# Nanobody variants against Brevundimonas lysozyme

The target is lysozyme from Brevundimonas.

Target sequence: MRDSPVSESVRPDLEQLPVSDTNRPRLKVSRAGIVLIKSFESFRPRAVQRDDGRWVIGYGHTASAREGLTVGEQDAELLLQYDLLPVVKALNEEVGVGLNQHQFDALASFAVSVSVERFLASDVLQRLNAGHAGEAADALVGWPESPSPDNALRRRAAERALFVADPASPVLA

Starting nanobody, numbered sequentially along the chain: QLQLVESGGGLVQAGGSMRLSCAASRNIFLFGVGWHRQAPGKQRELVAKIFLGNTDYADSVKGRFTISRDNTKNTVYLQMNSLKVEDTAVYYCAADFGSFPKDYWGQGTQVTVSS

Backbone model:
Amino acid sequence: MRDSPVSESVRPDLEQLPVSDTNRPRLKVSRAGIVLIKSFESFRPRAVQRDDGRWVIGYGHTASAREGLTVGEQDAELLLQYDLLPVVKALNEEVGVGLNQHQFDALASFAVSVSVERFLASDVLQRLNAGHAGEAADALVGWPESPSPDNALRRRAAERALFVADPASPVLA
Amino acid sequence: QLQLVESGGGLVQAGGSMRLSCAASRNIFLFGVGWHRQAPGKQRELVAKIFLGNTDYADSVKGRFTISRDNTKNTVYLQMNSLKVEDTAVYYCAADFGSFPKDYWGQGTQVTVSS
């Protein structure tokens, strides 16, 4: 376990890459993105066991969830922020095309929902990196759902709607 | 690496109060943090632990000791009230991540309760 300067972007002048790569501003999940994720992850003040035997607490947090654990909403949001760190890292490092903030937030909601590992292996990422953003948006709603997380299809539709939204338009709740 | 430094120990009369502090060198929000103690000739025992505001206490200190956390200062406290001679021990702060054995320990602070 090491401290790293995770808050610092890779310096652009030190990271001159082949012409197939670009230096892009690193993004973070916006307030609208946080609101989207919270709307689908529902606040669980007490750990609840899912059908697959895994515990969940707060806004979808599983890594430290266990029987008997409780959490206040402030700590639950902090857990969500920590759960988003590897998602944000993956989006900034593995998406090879520019993303507007709406697309970034939509993909963050998707990746935290399905896991970073599955996102990185997904048709969504493949089509994004091929420059086919419309096909990536379709791949979001076509994502195969495991047995019935509540509202999973509704969540994918909301993520697609945000992904294709006009970057100049504010997101409505 | 995470480093933990205990402070606040010393000599106190029975019935008195004392607060121990455990200062962490980095953010410890994701860590479970506990206080352990080792009395002379005895094995080290868990006294109190805290994770996400959830607390647990050894029966011998329940109602007298309170563990708390200040995330802005990366510090965990042990408030010890109604101290007894049998609370005399070296108190250690320990932090772990998840279900693995505790990975990080402070050097300890002596608490001596005199009658």

All structures and binding outcomes here are computed predictions, not measurements.

## The CDR2 contacts

Q: Binder Phe51 rests against target Ser64 and Leu69. Is F51Y likely to hurt the interaction?

A: Yes, it is predicted to hurt. No reliable bound arrangement emerges, but the added hydroxyl may be costly to bury beside Leu69. The starting design remains the baseline.

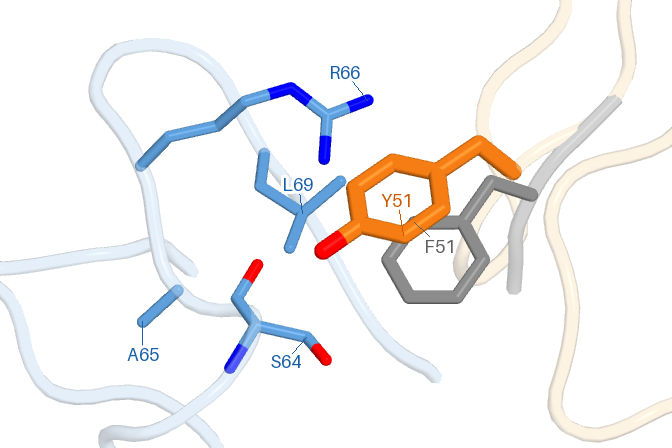
F51Y overlaid on the earlier pose, with the old side chain gray, the new one orange, and target Ser64, Ala65, Arg66 and Leu69 blue. Only one of the repeated predictions is pictured each time, with dashes for its possible hydrogen bonds; the text counts only contacts that most of the models share.

Q: Is binding gained or reduced with F51S, which replaces the same ring with a small polar group?

A: Greatly reduced, the prediction says, and the binder's placement is uncertain. Serine probably cannot cover target Leu69 as the ring does.

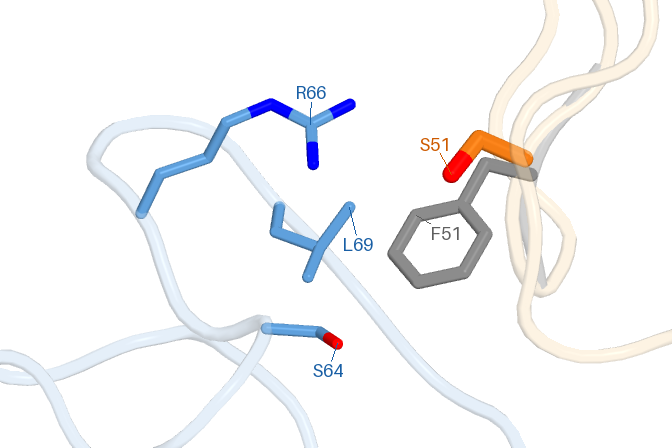
F51S overlaid on the earlier pose, with target Ser64, Arg66 and Leu69.

Q: Binder Leu52 lies against target Val71 and Leu79. If L52Q were built, would it beat the baseline?

A: Probably not; it is expected to fall far short. No dependable pose results, though a polar amide would plausibly be a poor partner for these hydrophobic side chains.

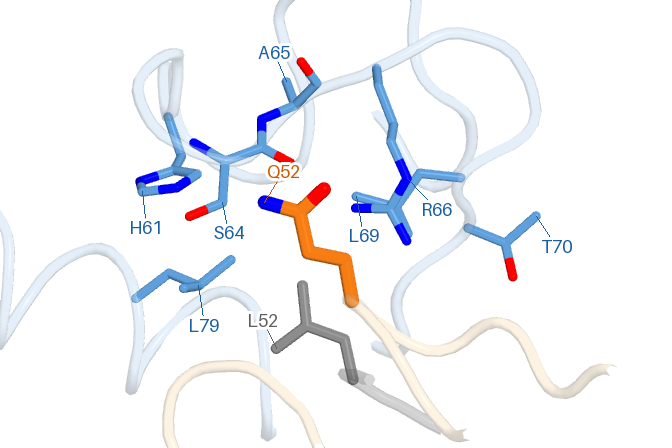
L52Q overlaid on the earlier pose, with target His61, Ser64, Ala65, Arg66, Leu69, Thr70 and Leu79.

## Positions in CDR1 and CDR3

Q: Binder Asp96, in CDR3, has no lasting target contact. Is D96E a gain or a loss?

A: Seemingly a large loss in predicted binding. The variant cannot be placed with confidence, and the contacts do not explain why.

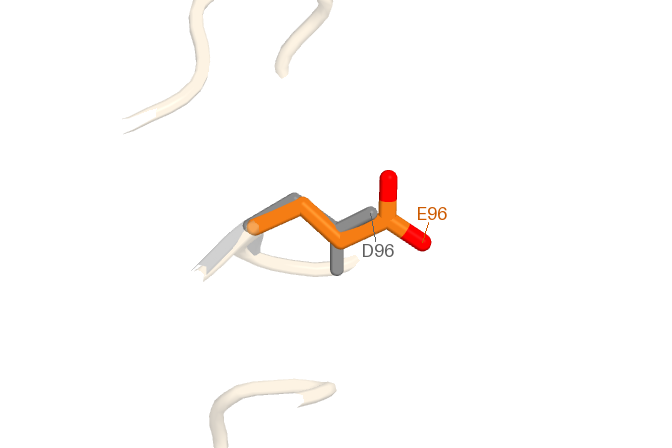
D96E overlaid on the earlier pose, with no target residue near enough to draw.

Q: Binder Gly32, in CDR1, also lacks a steady partner. Does G32Y make the nanobody bind better?

A: Yes, predicted binding rises sharply, and this becomes the baseline. Tyr32 hydrogen-bonds to the backbone of target Ser64 and lies against Ser64 and Arg66.

The pose shifts too. Binder Asp96 forms a salt bridge with target Arg66, the backbone of binder Leu30 hydrogen-bonds to target Ser64, and binder Asn27 leans on target Tyr82. Binder Phe29, Leu52 and Asn54 lose their packing against target Asp75, Val71 and Thr70, respectively. The tyrosine probably fills space that glycine leaves empty and anchors this target loop.

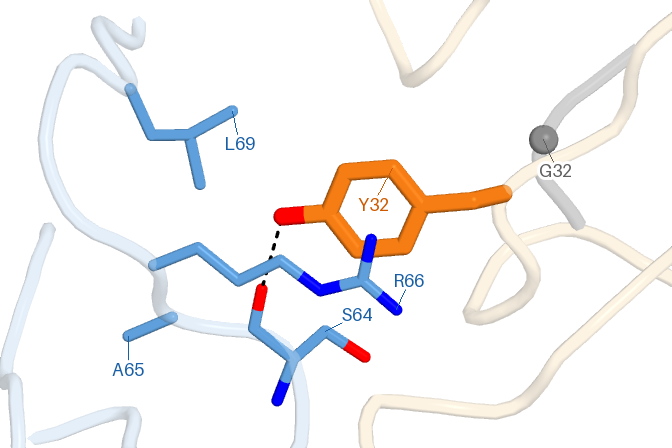
G32Y with target Ser64, Ala65, Arg66 and Leu69.

Q: Now that binder Asp96 pairs with target Arg66, what verdict would you give D96E?

A: Unfavourable; computed binding goes down. Glu96 keeps the salt bridge, so the contacts offer no clear reason. The longer side chain may fit less comfortably in this setting.

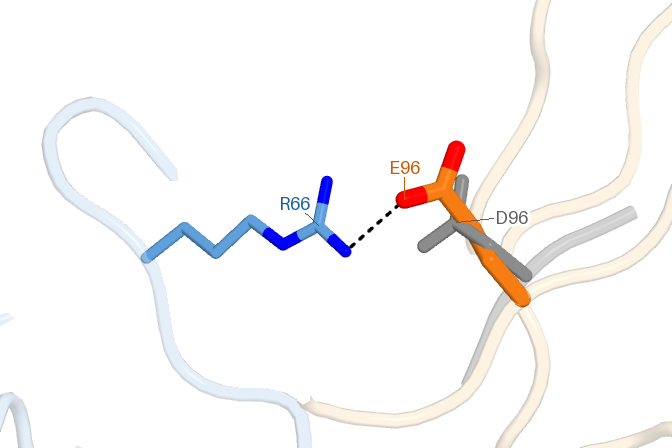
D96E with target Arg66.

Q: Binder Phe97, in CDR3, touches target Ala63. Is F97D likely to harm the interaction?

A: No, it is predicted to stay about the same, and the baseline stands. Asp97 finds no steady partner. Binder Phe29 regains target Asp75, while binder Asn27 stops packing against target Tyr82. The ring's contact with Ala63 appears dispensable.

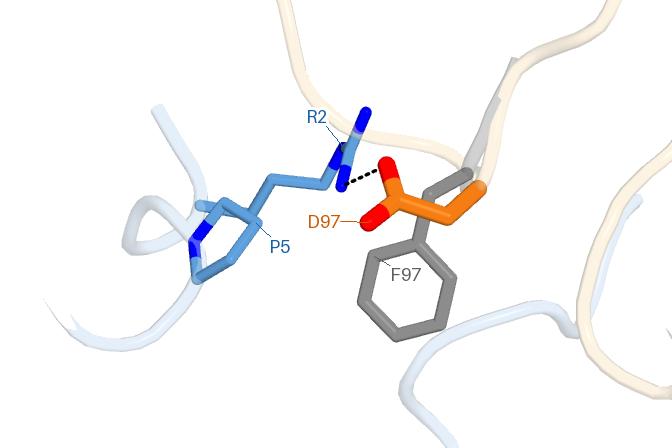
F97D, with the old binder overlaid on the new pose, and target Arg2 and Pro5.

Q: In the binder's CDR3, Asp96 pairs with target Arg66, Phe97 touches target Ala63, and Pro101 has no steady contact. Are D96E, F97D and P101K together a gain or a loss?

A: A predicted gain, and all three enter the baseline. Glu96 keeps the salt bridge, while Asp97 and Lys101 have no lasting target partner. Binder Phe29 and Leu52 recover target Asp75 and Val71. The binder gives up Asn27's packing against target Tyr82, along with Leu30's backbone hydrogen bond and Tyr32's packing at target Ser64.

The changes may reshape CDR3 together. Neither D96E nor F97D helps alone, but P101K is not tested alone, so no single change earns the credit.

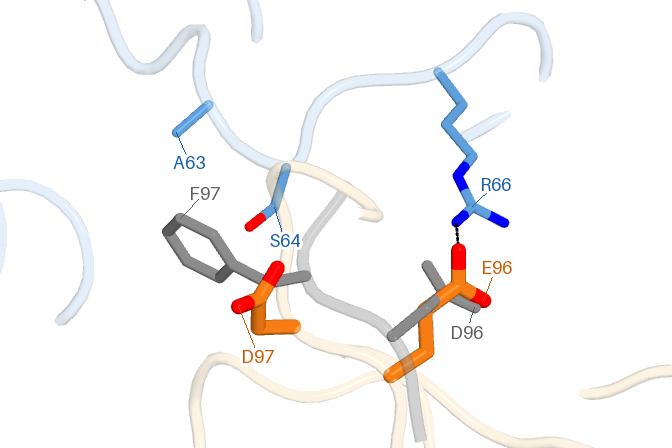
D96E and F97D with target Ala63, Ser64 and Arg66.

Q: Binder Phe100, in CDR3, lies against target Arg66. Does F100Y improve binding?

A: No, modelled binding stays about level, and the change is not kept. Tyr100 preserves the packing and adds a hydrogen bond to Arg66, which may merely replace a bond to water.

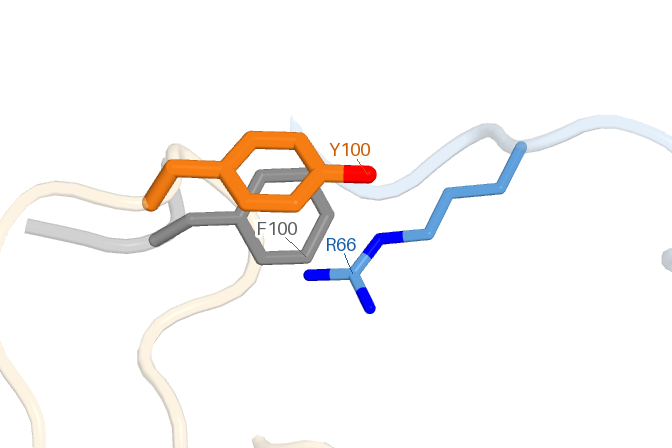
F100Y with target Arg66.

Q: What is your verdict on F100T, which swaps that ring beside target Arg66 for a short polar side chain?

A: Favourable; predicted binding goes up, and Thr100 joins the baseline. It makes no steady target contact, so the contacts do not explain the gain. A smaller residue may let CDR3 or target Arg66 settle more easily than either ring does.

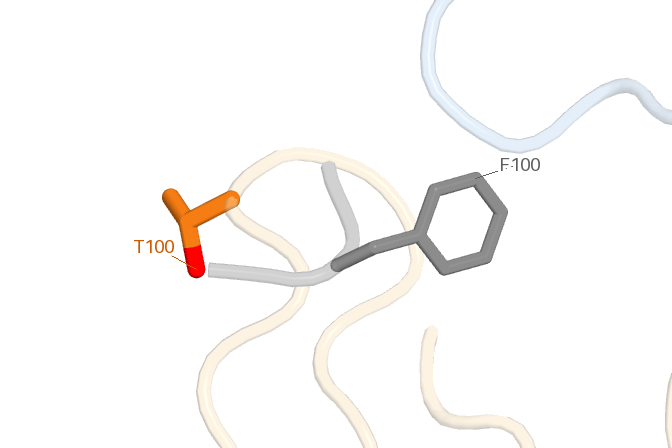
F100T, with the old binder overlaid on the new pose and no target residue near enough to draw.

## Around target Leu69, Val71 and Leu79

Q: Binder Asn27 hydrogen-bonds to target Tyr82, binder Phe51 meets target Ser64 and Leu69, and binder Leu52 meets target Val71 and Leu79. Are N27D, F51M and L52R together likely to hurt?

A: Yes, the predicted loss is large, with no trustworthy pose. Arginine's charge beside hydrophobic residues is one plausible cause, but this trial cannot separate the changes.

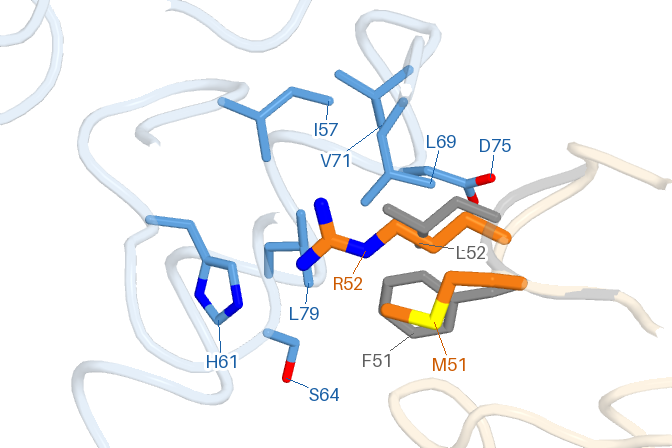
L52R and F51M overlaid on the earlier pose, with target Ile57, His61, Ser64, Leu69, Val71, Asp75 and Leu79.

Q: L52F puts a larger hydrophobic group where binder Leu52 touches target Val71 and Leu79. Is binding gained or reduced?

A: Sharply reduced, as computed. Phe52 reaches the same partners, which suggests that shape matters as well as hydrophobicity: a flat, rigid ring may not nestle where branched leucine does.

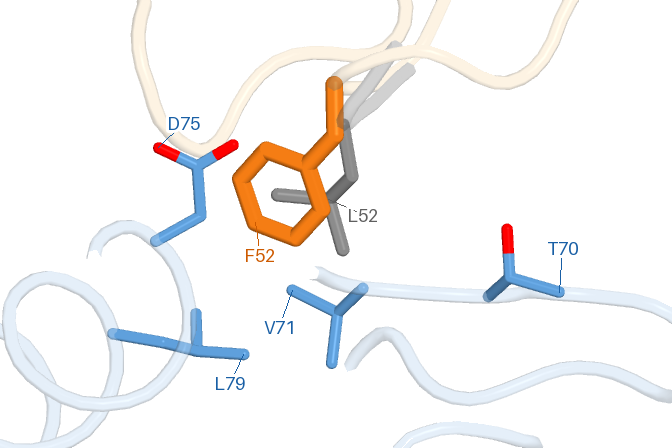
L52F with target Thr70, Val71, Asp75 and Leu79.

Q: Binder Asn54, in CDR2, touches target Leu69 and hydrogen-bonds to the backbone and side chain of target Thr70. Would an N54W variant beat the baseline?

A: Probably not; it is predicted to fall short. Trp54 lies against both residues but makes neither hydrogen bond. Binder Leu52 now touches target Asp75, the backbone of binder Gly53 hydrogen-bonds to it, and binder Ser99 meets target Ala63. Meanwhile, binder Asn27 loses its bond to target Tyr82, and binder Phe29 leaves target Asp75 and Leu79. The new contacts apparently do not repay those losses.

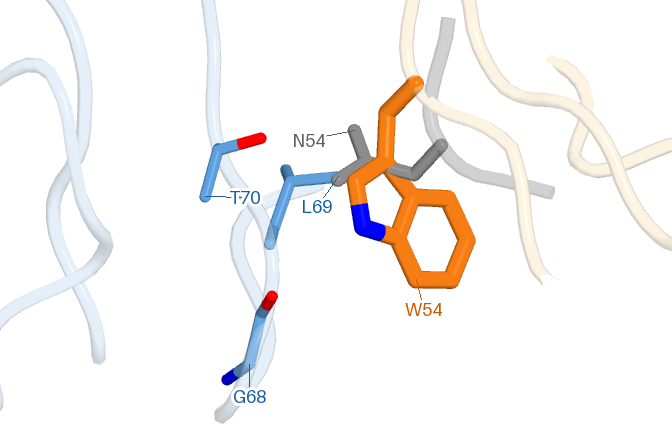
N54W with target Gly68, Leu69 and Thr70.

## The target loop at Ser64 and Arg66

Q: Binder Tyr32 bonds to the target's Ser64 backbone and touches its Arg66 and Leu69. Binder Phe51 meets target Ser64 and Leu69, and binder Glu96 pairs with target Arg66. Are Y32W, F51D and E96W together a gain or a loss?

A: A heavy predicted loss, without a reliable pose. The changes remove a hydroxyl, a hydrophobic ring and a salt-bridging charge at once, and any of these could contribute.

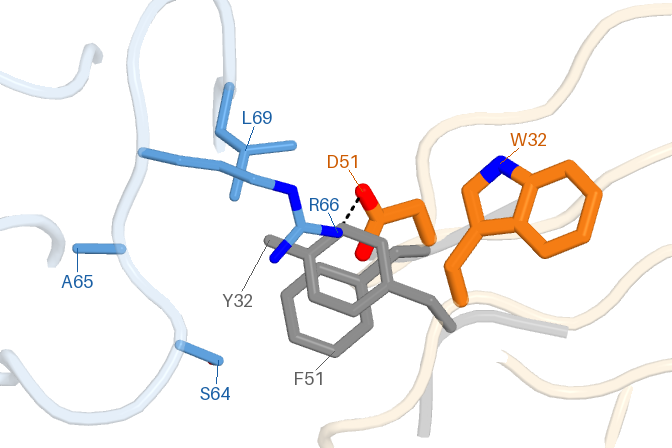
Y32W and F51D with target Ser64, Ala65, Arg66 and Leu69.

Q: Binder Leu30 rests on target Tyr82, while binder Tyr32 and Phe51 hold the loop as just described. Do L30I, Y32F and F51Y together improve binding?

A: No, binding is modelled as weaker. Ile30 touches target Ser64 and Tyr82. Phe32 keeps its packing but cannot bond to the Ser64 backbone, while Tyr51 keeps its packing and adds a hydrogen bond to Ser64. Binder Asn27 and Phe29 both lose target Tyr82. Moving the hydroxyl between rings may be a poor trade, though the blame cannot be assigned to one change.

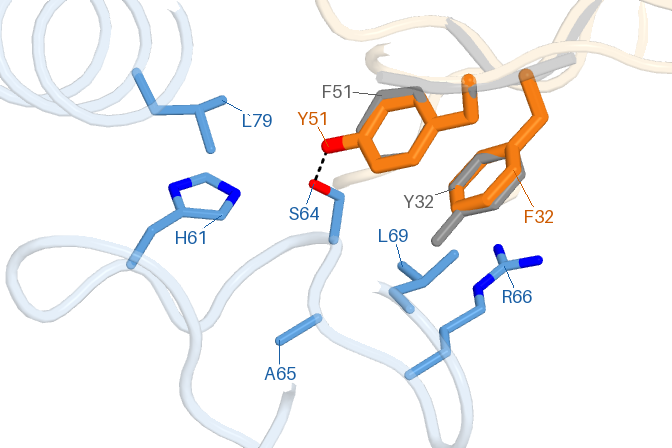
Y32F and F51Y with target His61, Ser64, Ala65, Arg66, Leu69 and Leu79.

## The target's helical face

Q: Binder Phe29, in CDR1, spans target Asp75, Leu78, Leu79 and Tyr82. What verdict would you give F29W?

A: Unfavourable; expected binding drops. Trp29 loses Asp75 and keeps the others, so the larger ring probably sits less neatly on this surface.

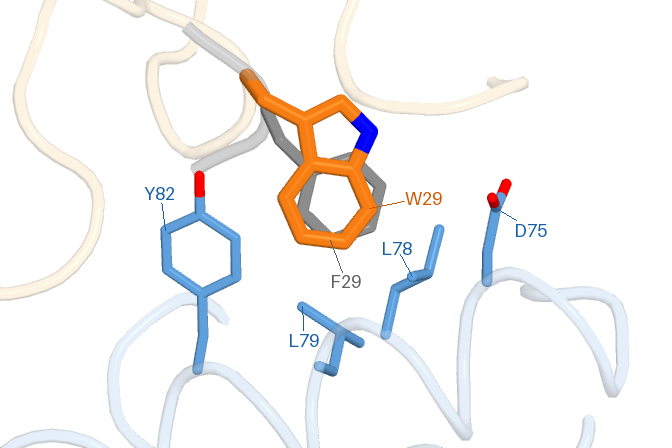
F29W with target Asp75, Leu78, Leu79 and Tyr82.

Q: Binder Leu52 contacts target Val71 and Leu79. Binder Gly98 and Ser99 only graze target Ala63 and Ser64, with Gly98 also brushing target Arg66. Are L52T, G98T and S99F together likely to hurt?

A: Yes, severely, according to the prediction. Thr98 touches and hydrogen-bonds to target Ser64, and Phe99 meets target Ala63, but Thr52 merely skims target Thr70 and Asp75. Losing leucine's packing may outweigh the CDR3 additions, although those could carry costs of their own.

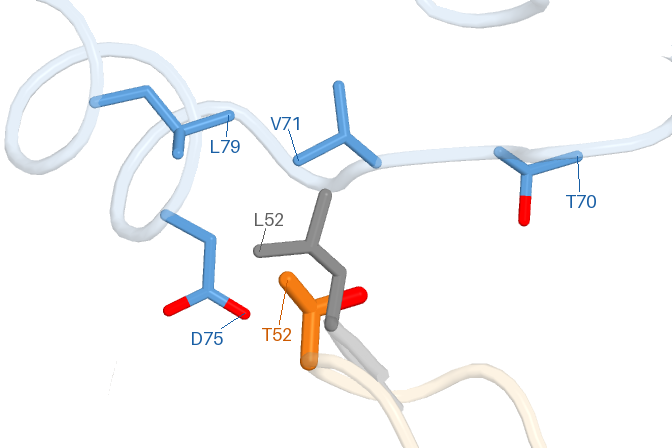
L52T with target Thr70, Val71, Asp75 and Leu79.

Q: Is binding gained or reduced with L52D, which replaces the binder leucine beside target Val71 and Leu79 with an acid?

A: Predicted binding is greatly reduced, and no convincing pose emerges. A carboxylate is probably costly to bury here and may also be repelled by target Asp75.

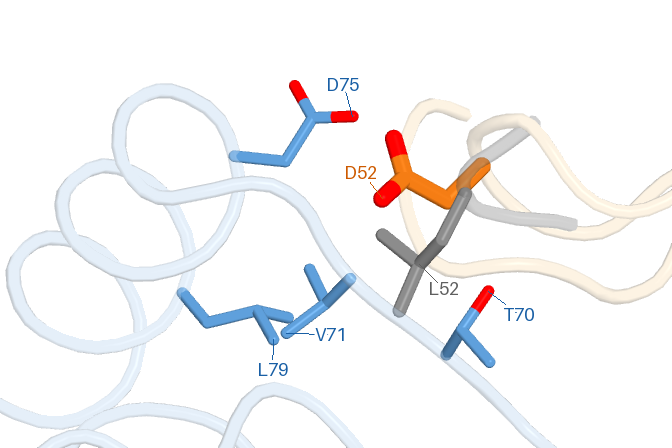
L52D overlaid on the earlier pose, with target Thr70, Val71, Asp75 and Leu79.

## The whole interface

The best design carries G32Y, D96E, F97D, F100T and P101K. It is predicted to bind far better than the start, and its interface is modelled with confidence.

Final sequence: QLQLVESGGGLVQAGGSMRLSCAASRNIFLFYVGWHRQAPGKQRELVAKIFLGNTDYADSVKGRFTISRDNTKNTVYLQMNSLKVEDTAVYYCAAEDGSTKKDYWGQGTQVTVSS

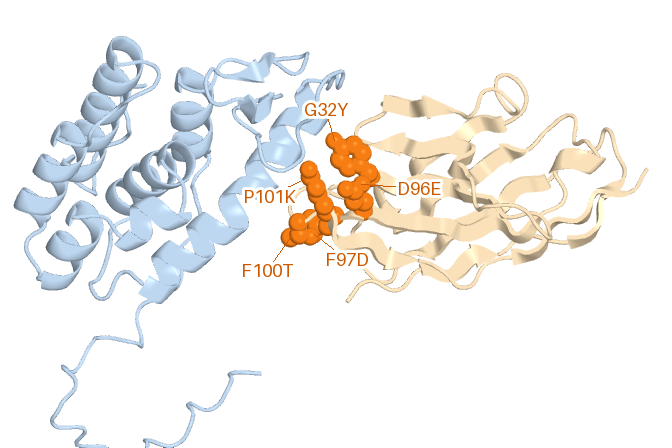
The final complex, with the target pale blue, the binder pale orange, and side chains that differ from the start as orange spheres.

Along the target's loop, the predictions favor binder Tyr32, whose ring meets Arg66 and Leu69 while it hydrogen-bonds to the Ser64 backbone. They also favor binder Phe51 against target Ser64 and Leu69, and binder Asn54 bonding to target Thr70. An acid at binder position 96 pairs with target Arg66, though glutamate comes out ahead only alongside F97D and P101K. At binder position 100, small threonine is preferred to either ring tried.

Toward the helical face, they favor binder Leu52 against target Val71 and Leu79, and binder Phe29 across target Asp75, Leu78, Leu79 and Tyr82, with binder Asn27 and Leu30 also engaging that tyrosine.

On the binder, the predictions argue against polar, charged or aromatic replacements for Leu52, polar replacements for Phe51, and tryptophan at position 29 or 54.